A minibinder against a BACON domain-containing protein from Bacteroidota

The surface covered by the binder was an exposed strand edge of a BACON domain-containing protein from Bacteroidota, together with neighbouring loops and a mix of hydrophobic and charged side chains. All structures were modelled, and each effect came from comparing predicted interfaces, so nothing here was measured.

Target sequence: MKPARLIPLLIIILLASCNNDPNYVLYTNVVIPIDERIVPETGQVGTPVTIHAEASEDNGCWSNINFRFDQKDDREYELWAAADFESTGVCPAVIVSADTTVSFTPTRTGDHVITVWMSSMYYERDTIIVTEAPDAR

Starting binder, 69 residues: MHKQQIGKYTVYTSVEDGRLYIYVKDGRKDYFAILMSEKELNEILSAARKGRPVRPIFRKLLEQWRKQQ

Folding the sequences together gives this model.
């Protein structure tokens, strides 16, 4: 059997994955709003800082809510939620929700900024004021 | 860049390349959004859900922006 037959089979498989339903929509890894978050106002070097976040959507076409928390610089972090949206035209009227706890341990004093993406065009920022840990403790 | 007060919040706006840039400062919190069309504003309003402080600010800025179109 020569490789040329495998190429036509791959093309057929790719075409068979196409959806011809005019009402079908699939969006993967879409940024969704974080509805609630708890970000501490202060922290200390060497002590973990914990952030709580919650995200939800109002219909059952949403699934796979997941969270990302990335350090972008010494004192700069990003936080967002993402989810998949799949619909054939009618979405069940149910709440889909998830929550997470993320953490980091500061190594520097000063303003630590959390950029929270609410969509691809809108973000909010929280500032955590980090100080040195108390001496002799 | 334009500066205005909407309630307690200081709101900065600028228009560059047909885009409206919005920055709101509230102590330790900042809010940033980019509007290119009414569609994008509605997407931002959907993300700034009921109860969020910036939601009425974004609505007011949409109304102002639409009057100038």
């Amino acid at each position: 059997m020569k490789p040329a037959r495998l190429i036509p089979l791959l093309i057929i498989i790719l075409l068979a994955s196409c959806n011809n339903d005019p009402n079908y929509v699939l969006y993967t890894n879409v940024v969704i709003p974080i509805d609630e978050r708890i970000v501490p106002e202060t922290g200390q070097v060497g002590t973990p800082v914990t952030i709580h976040a919650e995200a939800s959507e109002d219909n059952g076409c949403w699934s796979n809510i997941n969270f990302r928390f990335d350090q972008k610089d010494d004192r700069e972090y990003e936080l967002w939620a993402a989810a998949d949206f799949e619909s054939t035209g009618v979405c069940p009227a149910v709440i889909v929700s998830a929550d997470t706890t993320v953490s980091f341990t500061p190594t520097r004093t000063g303003d630590h900024v959390i950029t929270v993406w609410m969509s691809s065009m809108y973000y909010e920022r929280d500032t955590i004021i980090v100080t040195e840990a108390p001496d002799a403790r | 860049m334009h500066k205005q007060q909407i309630g307690k919040y200081t709101v900065y706006t600028s228009v560059e390349d047909g885009r409206l840039y919005i920055y709101v400062k509230d102590g330790r919190k900042d809010y940033f959004a980019i509007l290119m069309s009414e569609k994008e504003l509605n997407e931002i309003l959907s993300a700034a859900r009921k109860g969020r402080p910036v939601r009425p600010i974004f609505r007011k800025l949409l109304e102002q922006w639409r009057k100038q179109q």

In the starting model, the binder's fourth strand, from Arg28 to Ile34, paired through its backbone with the target stretch from Met121 to Thr127. The binder's first helix lay over target Met118, Met121 and Tyr122, and its second helix also reached Tyr122. Every substitution below was made in the binder and compared with the running best, initially the starting design.

The substitution p.Val54Glu was predicted to impair binding. Val54, in the second helix, had rested against target Tyr122, and with glutamate the binder could not be placed reliably. A carboxylate was probably a poor neighbour for the aromatic ring and the nearby acidic target Glu124.

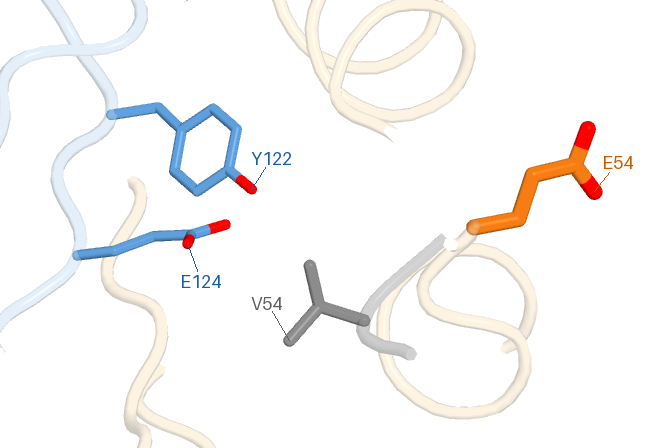
Binder p.Val54Glu laid onto the earlier pose near target Tyr122 and Glu124, with the old side chain gray, the new one orange and target residues blue. Each close-up shows one of several predicted models, with close polar atoms joined by dashes; the discussion ignores those that don't recur across predictions.

The design with p.Phe58Gly came out far behind in the prediction. Phe58, a turn further along that helix, had also packed against target Tyr122, and the variant had no dependable pose. Glycine removes the whole side chain and favors helices poorly, so both packing and fold may have suffered.

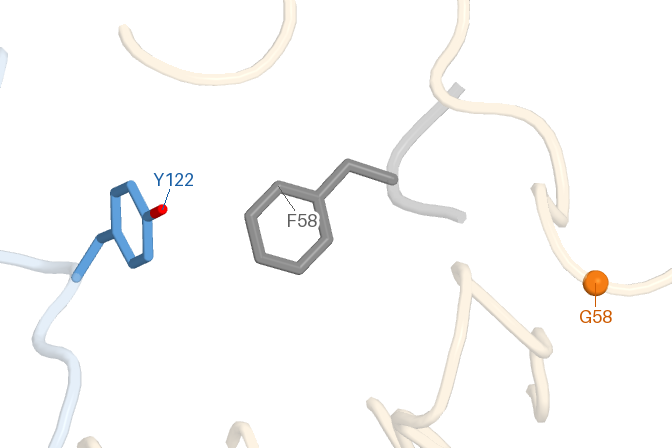
Binder p.Phe58Gly laid onto the earlier pose, beside target Tyr122.

In the fourth strand, p.Ala33Asp was predicted to impair binding greatly. Ala33 had only grazed target Met121 and Tyr122, yet aspartate left the placement of the binder uncertain. Aspartate is a poor strand former and costly to bury, and either property could have disturbed the pairing.

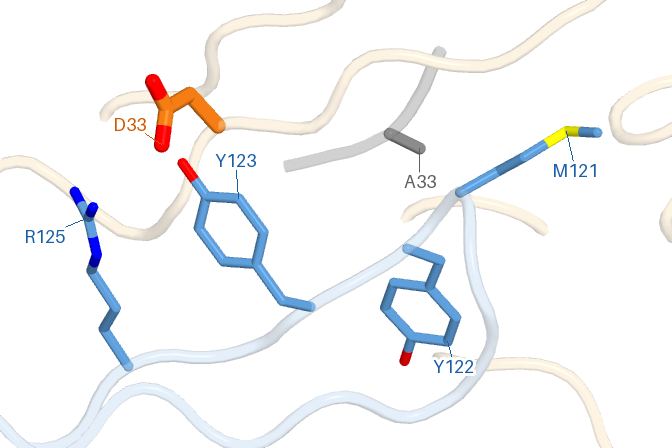
Binder p.Ala33Asp laid onto the earlier pose, with target Met121, Tyr122, Tyr123 and Arg125.

With p.Ala48Leu, in the first helix, the design came out ahead in the prediction. Both residues packed against target Tyr122, but the larger leucine plausibly covered the ring better. The gain came despite the loss of the salt bridge from binder Arg28 to target Glu41 and of binder Met36's packing on target Met121. Leu48 was carried forward in the new running best.

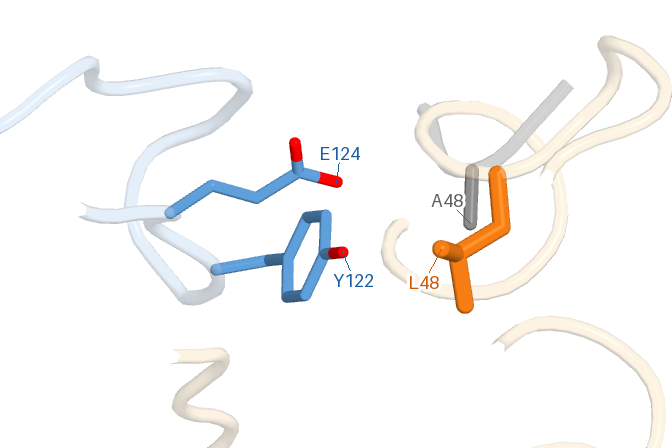
Binder p.Ala48Leu, shown with target Tyr122 and Glu124.

Also in the first helix, p.Glu43Asp was predicted to impair binding. Glu43 had brushed the target loop of Ser119, Ser120 and Met121, whereas the shorter aspartate made no lasting contact, although binder Asp30 gained packing on target Arg125. So faint a lost contact explained little, and aspartate's weaker preference for helices may have mattered.

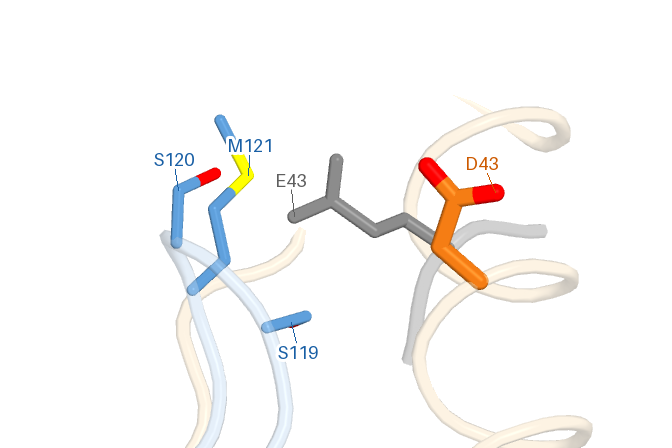
Binder p.Glu43Asp by target Ser119, Ser120 and Met121.

The substitution p.Leu48Gln put the design far behind in the prediction. Leucine's packing on target Tyr122 gave way to a complex with no trustworthy arrangement. Glutamine is similar in size but polar, so the results for alanine, leucine and glutamine together suggested that this position needed a nonpolar side chain in this pose.

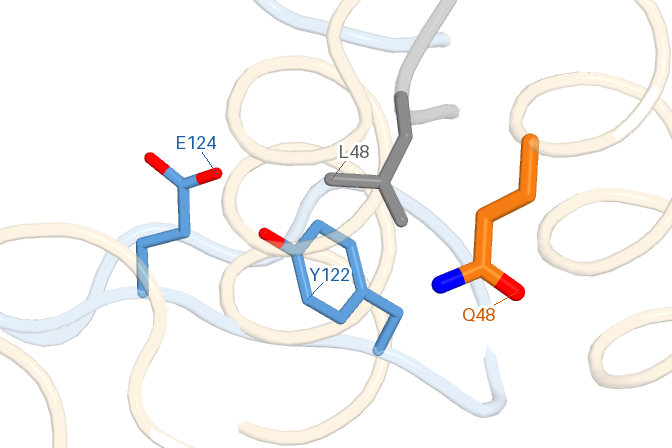
Binder p.Leu48Gln laid onto the earlier pose, near target Tyr122 and Glu124.

Back in the fourth strand, p.Tyr31Ile was predicted to impair binding severely. Tyr31 had lain against target Glu124, and with isoleucine no convincing pose emerged. Isoleucine suits strands well, so the likelier problem was the loss of the broad ring or its hydroxyl.

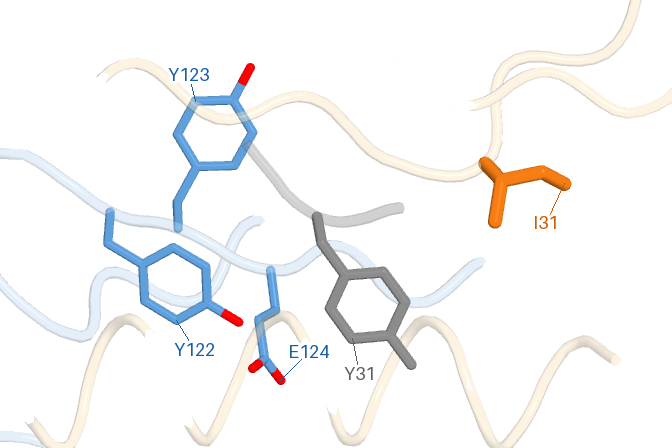
Binder p.Tyr31Ile laid onto the earlier pose, opposite target Tyr122, Tyr123 and Glu124.

At the same position, p.Tyr31His came out far behind in the prediction. Again the packing on target Glu124 gave way to an uncertain pose. Histidine's smaller, more polar ring apparently could not stand in for tyrosine, which suggested that aromatic character alone was not enough.

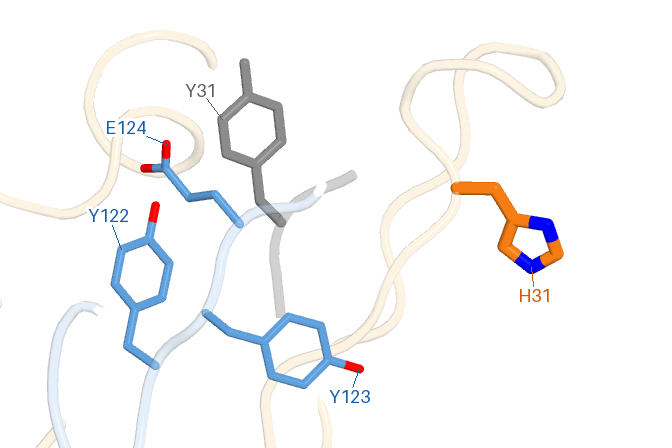
Binder p.Tyr31His laid onto the earlier pose, opposite target Tyr122, Tyr123 and Glu124.

The substitution p.Glu40Arg, in the first helix, was predicted to improve binding greatly. Glu40 had packed on target Met121, but Arg40 held no stable contact with the target, and the binder shifted position. In the first helix, Leu48 left target Tyr122 and Arg49 lost its salt bridge to target Asp35. In the strand, Ile34 gained packing on target Met121 and Asp30 on target Arg125. Binder Lys29 moved away from the like charge of target Arg37, while binder Arg55 moved close to it.

The benefit therefore seemed indirect. Reversing the charge may have favored an arrangement in which the second helix did more of the work, though the contacts did not show why. This design, with Arg40 and Leu48, became the running best.

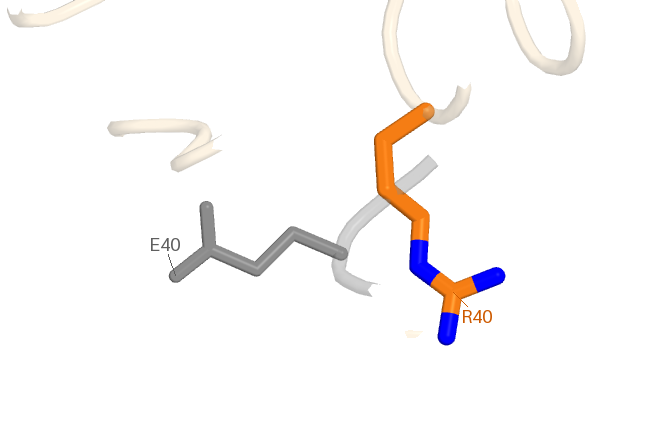
Binder p.Glu40Arg with the old binder laid onto the new pose, and no target residue close enough to be drawn.

In the second helix, p.Arg66Lys left the design behind in the prediction. Arg66 had formed a salt bridge with target Glu57 and packed on target Pro33. Lysine kept the bridge but lost the packing, while binder Arg59 gained contact with target Tyr122. Arginine's longer reach and flat guanidinium group probably let it serve both Glu57 and Pro33.

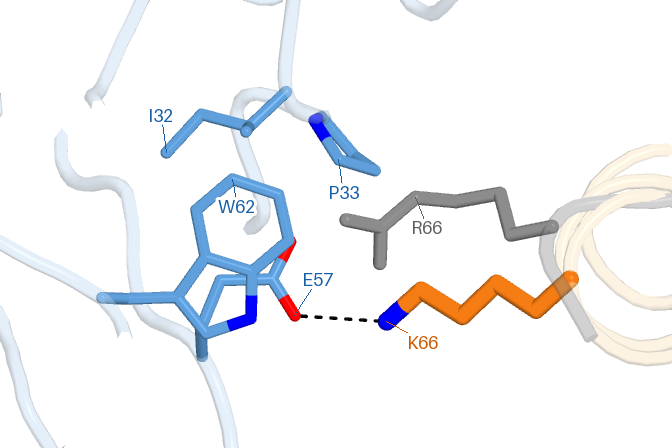
Binder p.Arg66Lys among target Ile32, Pro33, Glu57 and Trp62.

A turn earlier, p.Leu62Ile was predicted to impair binding. Both isomers sat against the target's hydrophobic patch of Pro33, Met118 and Tyr122, so a change of partners did not account for the result. Isoleucine branches closer to the backbone, which may have suited the helix or the patch less well.

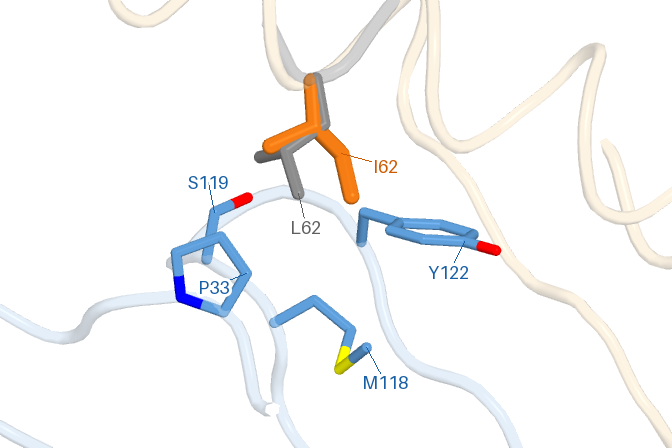
Binder p.Leu62Ile against target Pro33, Met118, Ser119 and Tyr122.

The design carrying p.Arg59Asn came out far behind in the prediction. From the second helix, Arg59 had hydrogen-bonded to the backbone of target Ile34 and Asp35 and formed a salt bridge with target Glu124, despite lying near target Arg37. Asparagine, short and neutral, kept none of this and only skimmed target Tyr122, which probably explained the drop. Binder Arg66 also lost its packing on target Pro33, and binder Lys29 drew near target Arg37.

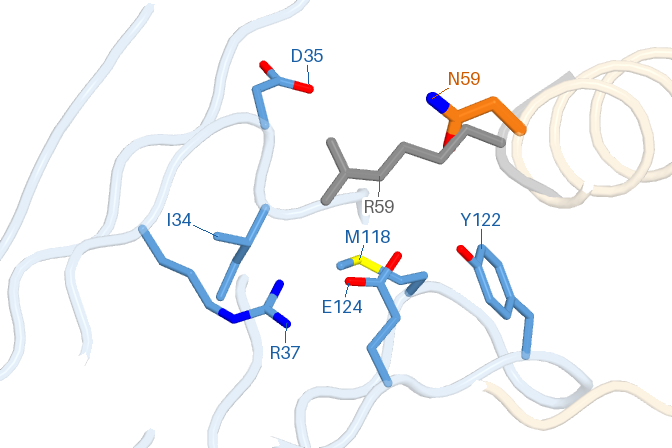
Binder p.Arg59Asn with target Ile34, Asp35, Arg37, Met118, Tyr122 and Glu124.

For p.Arg59Gln, the prediction was that binding would be greatly impaired. The longer amide also lost arginine's hydrogen bonds and salt bridge and made only glancing contact with target Tyr122. Binder Tyr23 gained a hydrogen bond to target Arg125 and binder Arg55 packed on target Glu124, but these did not compensate, and binder Lys29 again approached target Arg37. Polarity without arginine's reach and charge appeared insufficient.

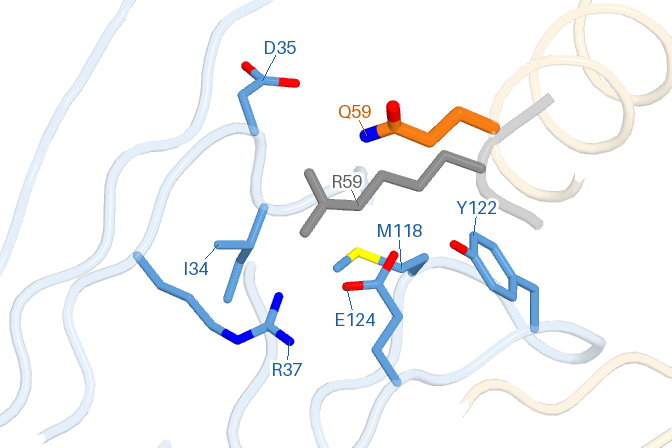
Binder p.Arg59Gln with target Ile34, Asp35, Arg37, Met118, Tyr122 and Glu124.

In the first helix, p.Arg49Lys left predicted binding about the same. Arg49 had formed salt bridges in the starting model, but in the shifted pose neither it nor lysine engaged the target consistently. The exchange that had been costly at position 66 was presumably tolerated here because there was no contact to lose. Arg49 was retained.

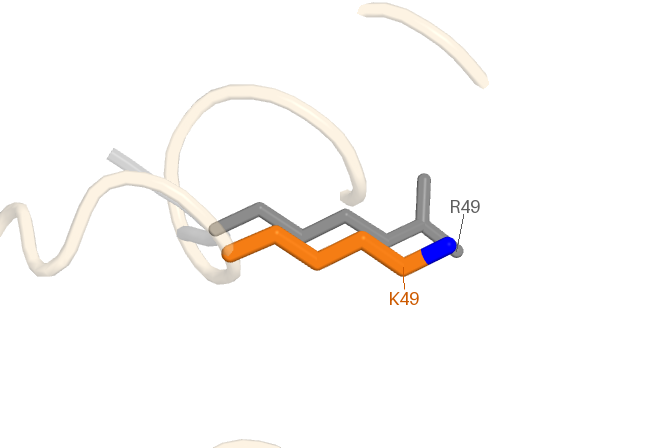
Binder p.Arg49Lys, with no target residue close enough to be drawn.

With p.Arg59Tyr, the design fell behind in the prediction. Tyrosine kept a hydrogen bond to the backbone of target Ile34 and packed on target Pro33 and Met118, but lost the bond to Asp35 and the salt bridge to Glu124. Binder Lys29 once more lay near target Arg37. The contacts tyrosine did make may explain why it cost less than either amide.

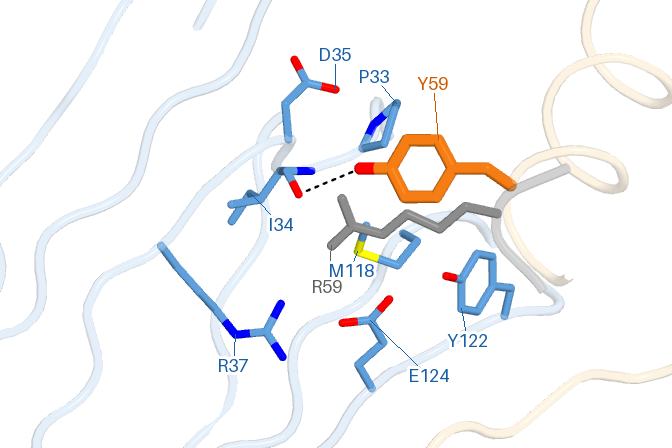
Binder p.Arg59Tyr with target Pro33, Ile34, Asp35, Arg37, Met118, Tyr122 and Glu124.

The fourth-strand substitution p.Phe32Leu came out about level in the prediction. Like phenylalanine, leucine paired with target Tyr123 through the backbone and packed against it, so a ring seemed dispensable here. New contacts elsewhere, including a salt bridge from binder Asp30 to target Arg125, brought no clear advantage, and Phe32 stayed.

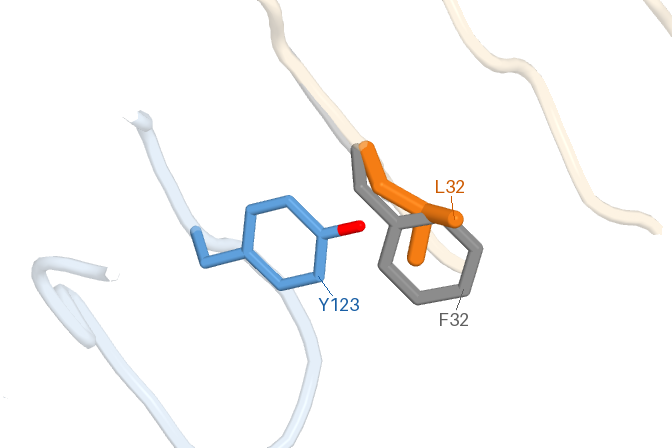
Binder p.Phe32Leu beside target Tyr123.

In the loop after that strand, p.Met36Gln made little difference to predicted binding. Met36 had packed on target Met121, which glutamine scarcely reached, and binder Lys29 moved near target Arg37. The lost packing was probably peripheral, and the running best was unchanged.

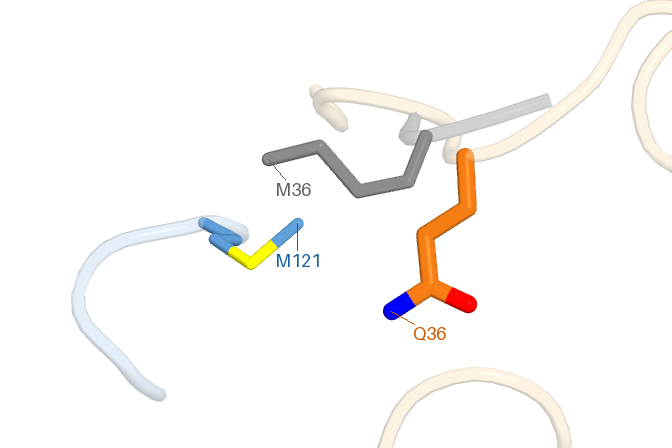
Binder p.Met36Gln beside target Met121.

The best design overall carried p.Ala48Leu and p.Glu40Arg. It came out far ahead of the starting design in the prediction, with a confidently modelled interface, although neither substituted residue held a steady target contact in that model.

Final binder: MHKQQIGKYTVYTSVEDGRLYIYVKDGRKDYFAILMSEKRLNEILSALRKGRPVRPIFRKLLEQWRKQQ

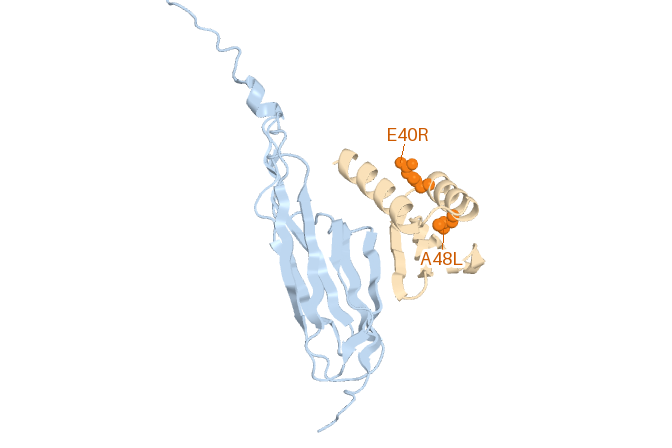
The whole final complex, with the target pale blue, the binder pale orange and the side chains that differ from the start as orange spheres.

Taken together, the predictions favored a binder whose strand, residues 28 to 34, paired with the target edge from Met121 to Thr127. Position 31 needed tyrosine against target Glu124, position 33 preferred alanine to aspartate, and position 32 accepted phenylalanine or leucine. The second helix carried most of the remaining interface, with Phe58 and Leu62 on the hydrophobic patch around target Tyr122 and Trp65, which was not varied, on target Ser119 and Met121. Arginine was favored at 59, for the target's Ile34 and Asp35 backbone and Glu124, and at 66, for target Pro33 and Glu57. Away from the final interface, the predictions favored arginine at 40 and, in the earlier pose, leucine at 48. They argued against putting acidic or polar groups in place of the nonpolar residues facing target Tyr122, removing the Phe58 side chain, replacing either contacting arginine at 59 or 66, and introducing aspartate at 43 or isoleucine at 62.